# Designing a nanobody against a DUF488 family protein

The target is a DUF488 family protein from Alcaligenaceae.

Target sequence: MNVGIRRVYDPPRSAEGFRVFVDRLWPRGMRKDQLEYDLWEKEIAPTPGLRKWFGHMPARWDEFGKKYRQELEKPETQERLREIIKAAGRRNITLLYGARDAEHNHSLILADAIKRLY

Starting nanobody, numbered sequentially: QVQLVESGGGLVQAGGSLRLSCAASGAVSSLDIMTWFRQAPGKEREFVAAVQWATGVATYLPSVKGRFTISRDNAKNTVYLQMSSLKPEDTAVYYCGGVEDPSSNPLRTADYWGQGTQVTVSS

Predicted structure:
């Protein structure tokens, strides 16, 4: 089984499995019937303060990663990650995100955190 | 406020079928996901199925996948659970749940619950 990511504005791929939308806010310009998911888990997204501090600045990516991993280590967040794994079963997991920068967005760190729970 | 009312439960022999309905009323535009849960005597309430209101995308408990189908009729504000190939272990009170703008995990709980409808599957 695999844990991948997909930007909500890109077309779905085959074999996405269990799809989890992981932004805190609904994607700009997207109708409710345009985004298919099994779960919208906004409570595992970065806190608003951390997101604002990061500001999509690639120069802050390394420090963002450290801070976001600390948020993910909280017990209640770890429980939510384990629930996603349980619900997915043997299926792949695809994390859906809205950010434009495919190389510097929180879903990459989140995917790694989920993989480490296997 | 959302009100949920289940119907369609009953007694059925193993291998049989039932269709459960859940009528939603009130502030239904706030609902994101509709669910079915079930609870057998002495057991914890367990997730059965969910459907994303806007898209019709469904998620199932693995042991019912292929036998149960969740669907919705947006015009009637109603969610259905079509159950087929029923087994004695499917015996439970079935609860309809409604989840608003995903503040709740629909795999564990709901923001609104119906009163429940009994399904009994005899051998």
């Amino acid at each position: 089984m695999n844990v991948g990511i997909r930007r909500v504005y890109d077309p779905p791929r085959s074999a996405e499995g269990f799809r989890v939308f992981v932004d805190r806010l609904w994607p700009r310009g997207m109708r409710k019937d345009q985004l298919e998911y099994d779960l919208w888990e906004k409570e595992i997204a970065p806190t608003p303060g951390l997101r604002k501090w990061f500001g999509h600045m690639p120069a802050r990516w390394d420090e963002f990663g450290k801070k976001y991993r600390q948020e993910l280590e909280k017990p209640e967040t770890q429980e939510r990650l384990r629930e996603i794994i349980k619900a997915a079963g043997r299926r792949n997991i695809t994390l859906l995100y809205g950010a434009r920068d495919a190389e510097h967005n929180h879903s990459l760190i989140l995917a790694d955190a989920i993989k480490r729970l296997y | 406020q959302v009100q949920l009312v289940e119907s369609g439960g009953g007694l059925v022999q193993a291998g049989g079928s039932l269709r459960l309905s859940c009528a939603a009323s009130g502030a239904v535009s706030s609902l994101d996901i509709m669910t079915w849960f079930r609870q057998a005597p002495g057991k914890e309430r367990e997730f059965v199925a969910a459907v994303q209101w806007a898209t019709g995308v469904a998620t199932y408990l693995p042991s019912v996948k292929g036998r149960f189908t969740i669907s919705r009729d947006n015009a009637k504000n109603t969610v259905y659970l079509q159950m087929s190939s029923l087994k004695p272990e499917d015996t439970a009170v079935y609860y309809c749940g409604g989840v608003e703008d995903p503040s709740s995990n629909p795999l564990r709980t709901a923001d609104y619950w119906g009163q429940g409808t009994q399904v009994t599957v005899s051998s």

All structures and outcomes here are computed predictions, plausible but untested by experiment.

## Contacts across the CDR loops

Problem: What does N105K do in the binder's CDR3?

Solution: It is predicted to diminish binding sharply. Asn105 hydrogen-bonds to target Glu83, and although lysine might seem to suit that acid, the variant has no reliable modelled placement to explain the loss.

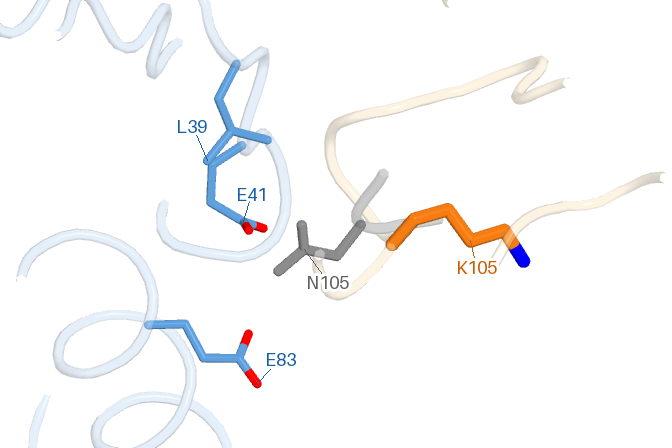
N105K overlaid on the parent pose near target Leu39 and Glu83, with the old side chain gray, the new orange and target residues blue. Here and below, any dashes link polar atoms that lie close in one sampled model; only those that persist from model to model count as bonds in the text.

Problem: How does D32L/T55I/L107I fare?

Solution: This variant is a poorer predicted binder, with an uncertain pose. Leucine cannot reproduce Asp32's hydrogen bond to target Tyr37, which may matter, though the other substitutions also alter contact residues.

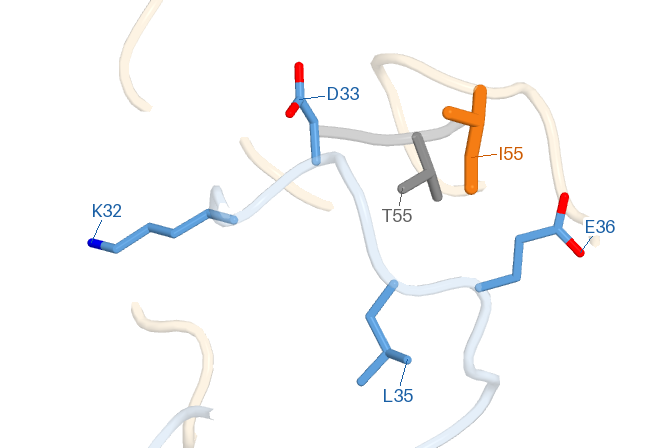
T55I beside target Asp33 and Glu36.

Problem: What about D101N/P102E/P106W, all in CDR3?

Solution: A weaker binder is expected. Binder Pro102 rests against target Trp40, and Pro106 against target Leu39. Replacing both could reshape the loop, but the new contacts are unresolved.

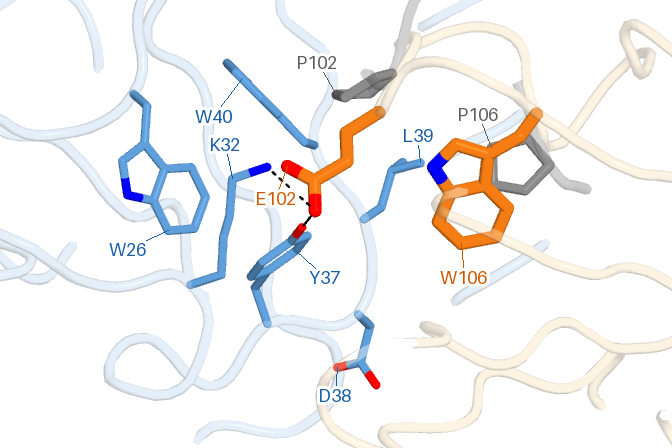
P102E and P106W with target Leu39 and Trp40.

Problem: Does D32Y/Q52E/T59V/L107N help or hurt?

Solution: It is far inferior by the score and cannot be placed reliably. Binder Gln52 hydrogen-bonds to the target backbone at Leu35 and Tyr37, and Thr59 to target Asp38. Glutamate and valine side chains cannot donate such bonds, a possible cost.

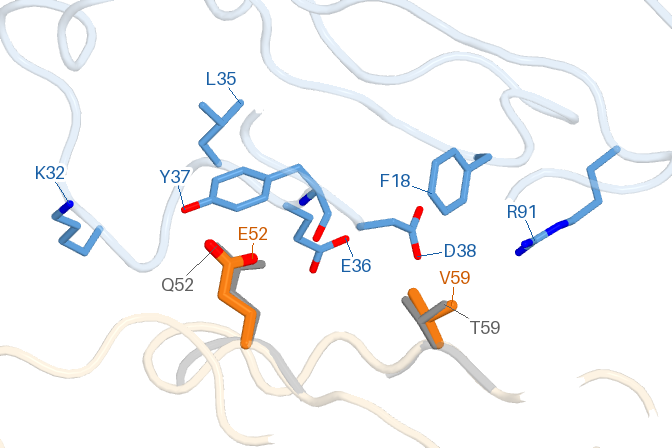
Q52E and T59V overlaid on the parent pose near target Leu35, Tyr37 and Asp38.

Problem: What follows from T55Y/A58E/R108P?

Solution: Predicted binding falls steeply, leaving no clear pose. Proline removes Arg108's salt bridge to target Glu83, while Glu58 puts an acid near target Asp38. Either could contribute, as could the bulky tyrosine.

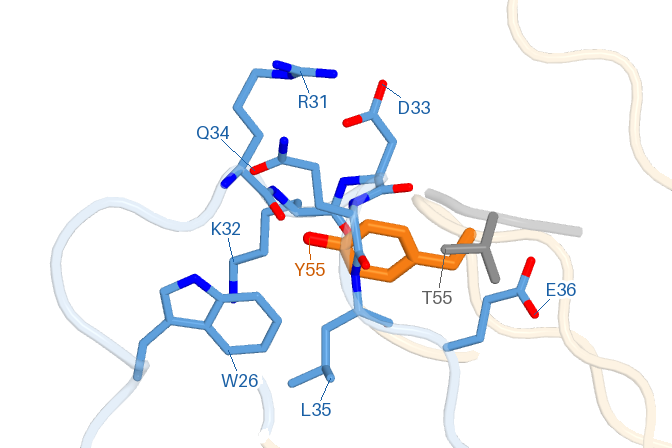
T55Y overlaid on the parent pose near target Asp33 and Glu36.

## Around target Glu36, Asp38 and Ala87

Problem: How does V57T in CDR2 compare?

Solution: Predicted binding is essentially unchanged, so the starting design remains the parent sequence. Val57 lies against target Glu36, whereas the similarly sized threonine only grazes that residue and its neighbours.

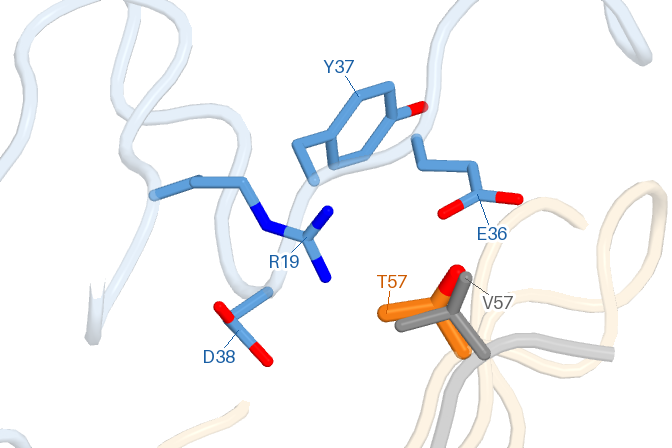
V57T with target Arg19, Glu36, Tyr37 and Asp38.

Problem: And the pair V57T/L107F?

Solution: This is a better predicted binder and becomes the parent sequence. Leu107 contacts target Ala87, while phenylalanine also reaches target Phe18 and Asp38. Since V57T alone is neutral, the gain probably comes from the broad ring covering more surface.

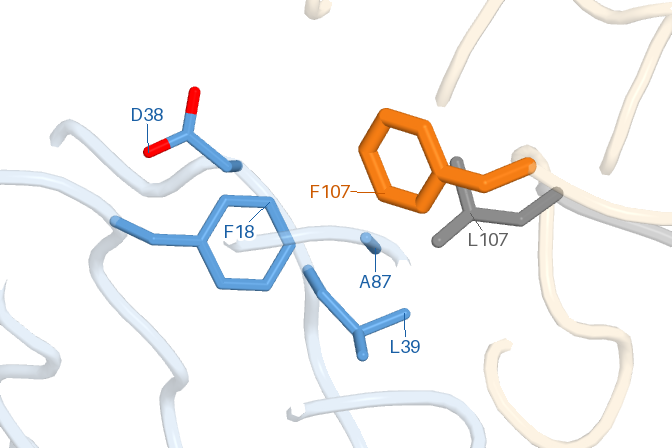
L107F among target Phe18, Asp38 and Ala87.

Problem: What does T57S/T59I/D101F/P102D do to this parent sequence?

Solution: It is expected to be a much weaker binder, with no dependable pose. Isoleucine cannot keep Thr59's hydrogen bond to target Asp38, and aspartate replaces a proline nestled against target Trp40 and Lys42. Their individual effects cannot be separated.

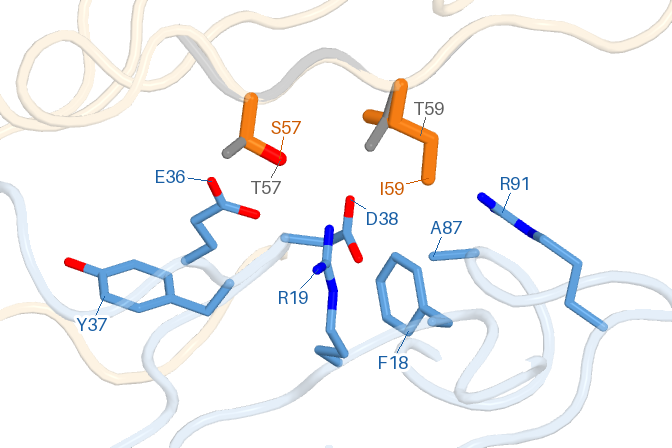
T59I and T57S overlaid on the parent pose near target Glu36 and Asp38.

Problem: What is the effect of T55D alone?

Solution: It is predicted to diminish binding greatly. Binder Thr55 sits against target Asp33 and Glu36, so another acid probably meets repulsion, although the variant's geometry is uncertain.

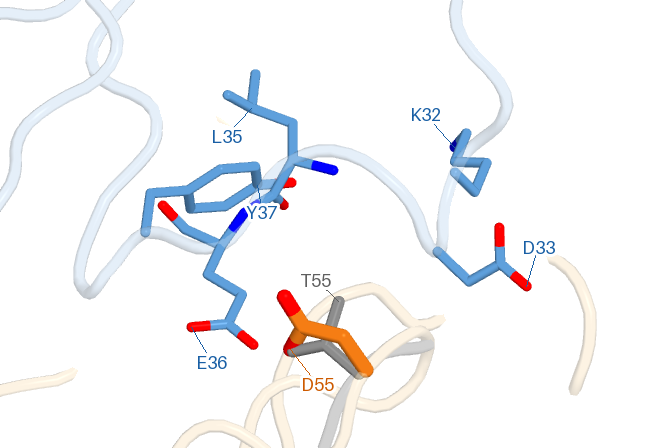
T55D overlaid on the parent pose beside target Asp33 and Glu36.

## CDR3 along target Leu39 and Trp40

Problem: How does the more hydrophobic P102F/N105L fare?

Solution: It is a far poorer predicted binder, without a settled pose. Phenylalanine may crowd target Trp40 and Lys42, and leucine gives up the hydrogen bond to target Glu83.

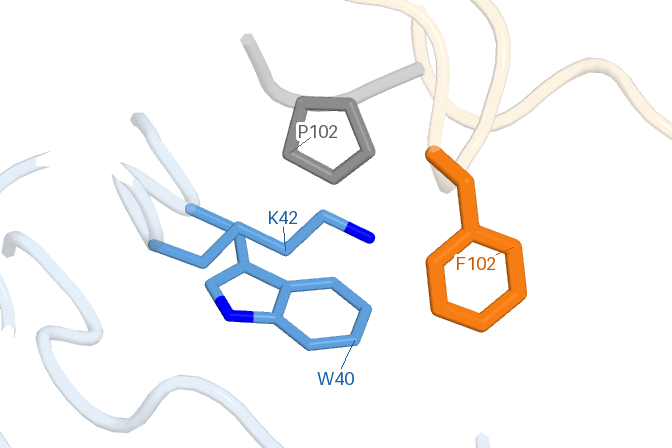
P102F overlaid on the parent pose beside target Trp40 and Lys42.

Problem: What happens with I33L/P102G/F107L?

Solution: The variant is superior by the score, and all three substitutions carry forward. Binder residue 33 stays peripheral, Gly102 only brushes target Trp40 and Lys42, and Leu107 meets target Leu39, Glu83 and Ala87. Binder Thr59 also gains packing against target Asp38. Glycine may let the loop settle differently, but no substitution is isolated here.

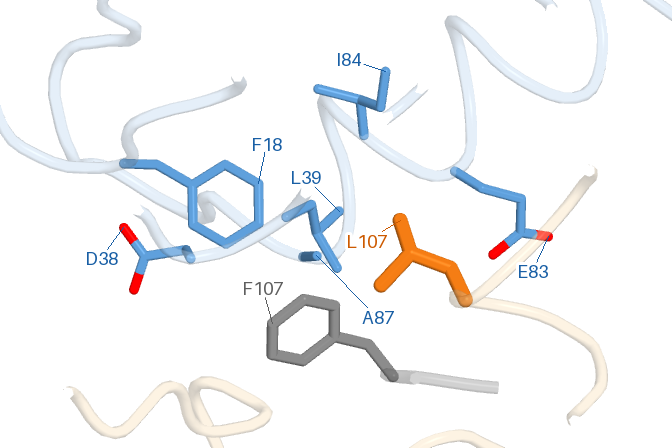
F107L among target Phe18, Leu39, Glu83 and Ala87.

## CDR2 and the target's Lys32 to Asp38 stretch

Problem: Where does Q52V/T55Y/P106R lead?

Solution: A much weaker binder is expected, and its placement is unclear. Valine cannot make Gln52's hydrogen bonds to the target backbone, and arginine brings charge to where Pro106 meets the target's nonpolar Leu39. Both are plausible penalties.

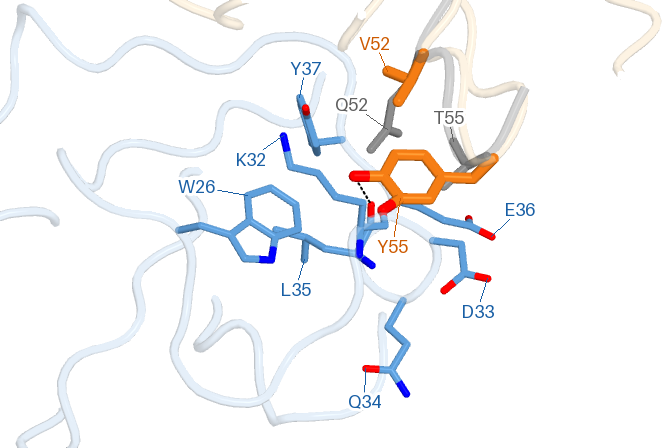
T55Y and Q52V near target Asp33, Leu35, Glu36 and Tyr37.

Problem: What does A54R change?

Solution: It makes a far poorer predicted binder. Ala54 fits against target Lys32, and arginine keeps that contact but brings two positive charges together, the likely cause. Binder Gln52 also trades its backbone partner Leu35 for Asp38 on the target, and Thr59 loses its packing against that aspartate.

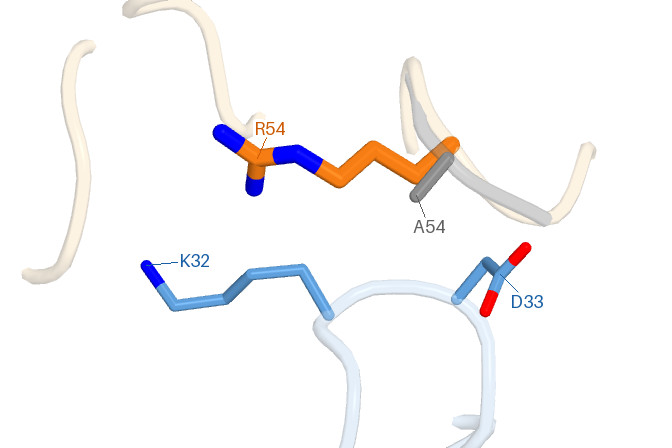
A54R beside target Lys32 and Asp33.

## Target Phe18 and the helix bearing Glu83

Problem: How does T59I/S104I/R108L compare?

Solution: It is predicted to diminish binding severely, and no trustworthy pose emerges. Losing Thr59's hydrogen bond to target Asp38 and Arg108's salt bridges to target Glu79 and Glu83 probably leaves these acids without suitable partners.

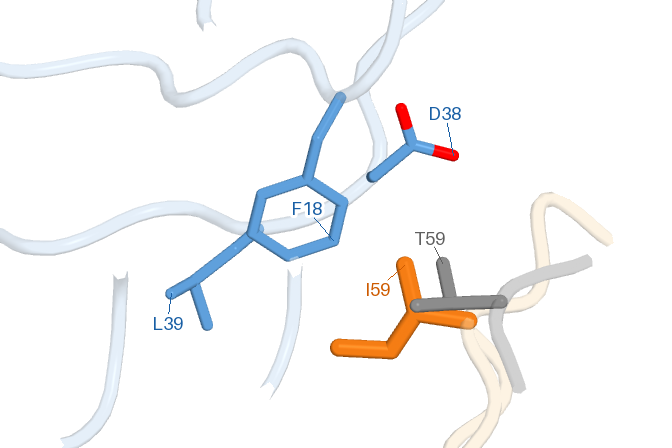
T59I with target Phe18, Asp38 and Leu39.

Problem: What does L107F do by itself in this background?

Solution: It is predicted to boost binding and joins the parent sequence. The ring exchanges leucine's contacts with target Leu39 and Glu83 for Phe18 and Asp38, keeping Ala87. Binder Thr59 loses some packing, but Asn105 now meets target Leu39, and binder Lys65 no longer lies near the target's like-charged Arg91. This suggests that I33L/P102G/F107L succeeds despite its leucine at 107.

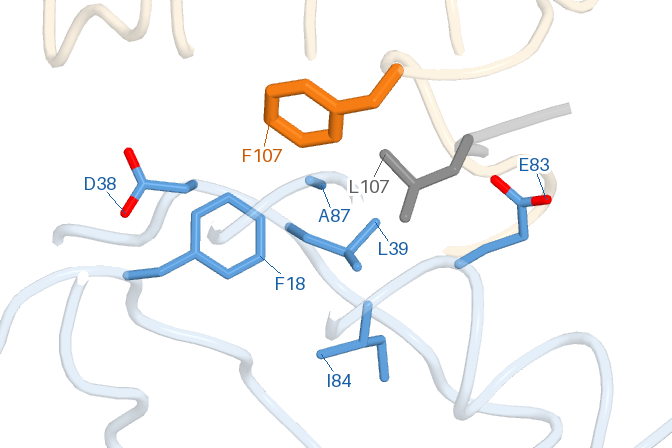
L107F with target Phe18, Asp38, Leu39 and Ala87.

Problem: What comes of L33I/T59N/S104A/N105M?

Solution: It is expected to be a stronger binder and becomes the parent sequence. Asn59 keeps the hydrogen bond to target Asp38, adds one to target Arg91 and lies against target Phe18. Where Ser104 only skims target Leu39, Ala104's backbone bonds to target Arg80. Met105 leaves target Leu39 for Glu79 and Arg80, while binder Phe107 loses its contact with target Asp38. The credit belongs to the set.

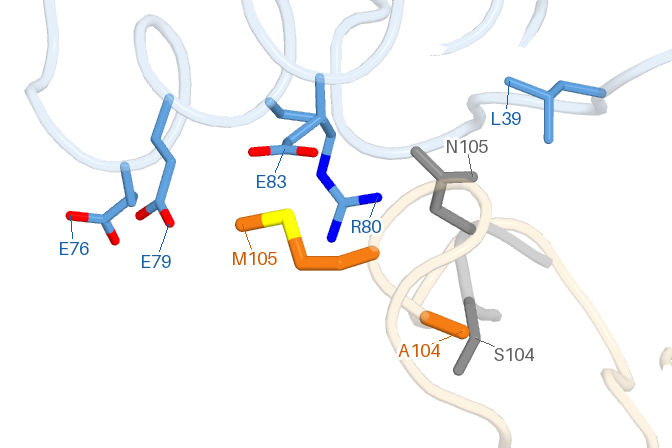
N105M and S104A near target Glu79, Arg80 and Glu83.

Problem: What is the effect of G102S/F107Y/R108K?

Solution: The variant is far inferior by the score, with unresolved contacts. Serine may disfavor the conformation that lets Gly102's backbone bond to target Arg80. Tyrosine adds a hydroxyl by the target's nonpolar Phe18, Leu39 and Ala87, and lysine may pair less well with target Glu83.

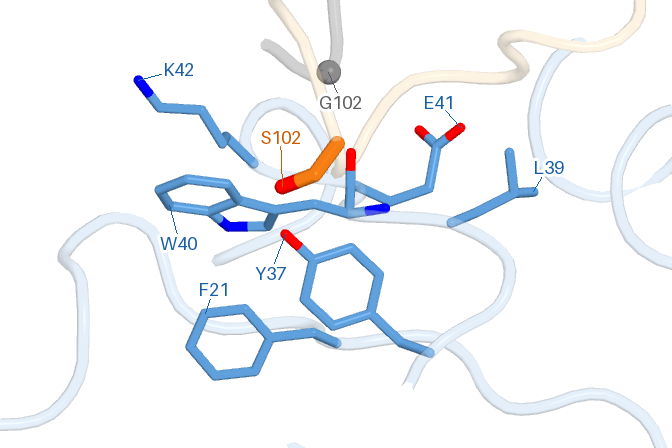
G102S overlaid on the parent pose near target Trp40 and Lys42.

Problem: How does P106W/F107E/R108H fare?

Solution: It is a much poorer predicted binder and lacks a convincing pose. Tryptophan may not fit Pro106's place against target Leu39 and Glu83, glutamate puts charge in Phe107's hydrophobic site, and histidine is unlikely to preserve Arg108's salt bridge.

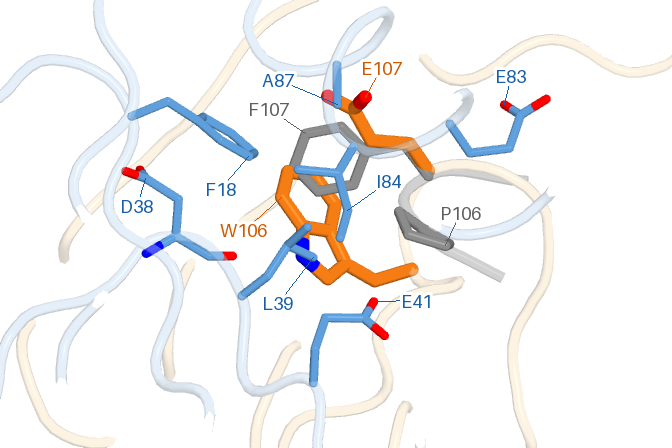
P106W and F107E overlaid on the parent pose near target Phe18, Leu39, Glu83 and Ala87.

## What this target wants

The best design carries V57T/T59N/P102G/S104A/N105M/L107F and is a far better predicted binder than the start, with a confidently modelled interface.

Final sequence: QVQLVESGGGLVQAGGSLRLSCAASGAVSSLDIMTWFRQAPGKEREFVAAVQWATGTANYLPSVKGRFTISRDNAKNTVYLQMSSLKPEDTAVYYCGGVEDGSAMPFRTADYWGQGTQVTVSS

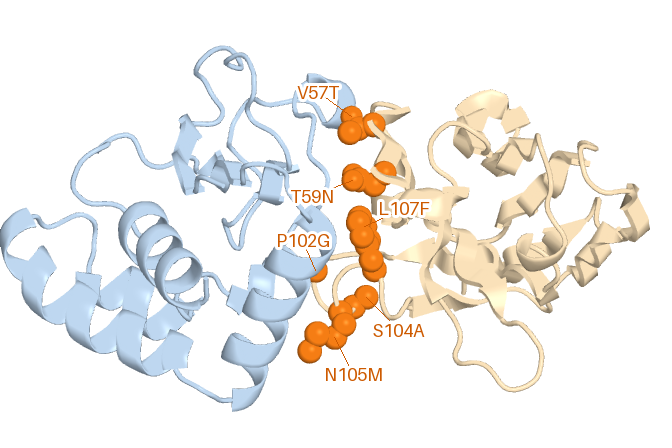
The final complex, with the target pale blue, the binder pale orange and side chains that differ from the start as orange spheres.

The predictions favor hydrogen-bonding partners along the target's Leu35 to Asp38 loop: binder Asp32 for Tyr37, Gln52 for the backbone, and Asn59 for Asp38 and nearby Arg91. Binder positions 54 and 55 appear to suit small, uncharged residues, while 57 accepts valine or threonine.

In CDR3, the best-supported gain is phenylalanine at 107, against target Phe18, Leu39 and Ala87. Beside it, binder Pro106 provides compact packing and Arg108 pairs with target Glu83. Binder Asp101 pairs with target Lys42, and the backbone of Gly102, Ser103 and Ala104 bonds to target Arg80, with Met105 alongside. Evidence for Asn59, Gly102, Ala104 and Met105 comes only from combined substitutions.

The predictions argue most directly against arginine at 54, aspartate at 55 and lysine at 105. Variants replacing binder Asp32, Gln52, Pro106 or Arg108 also fare poorly, though always alongside other changes, so keeping those residues is the cautious choice.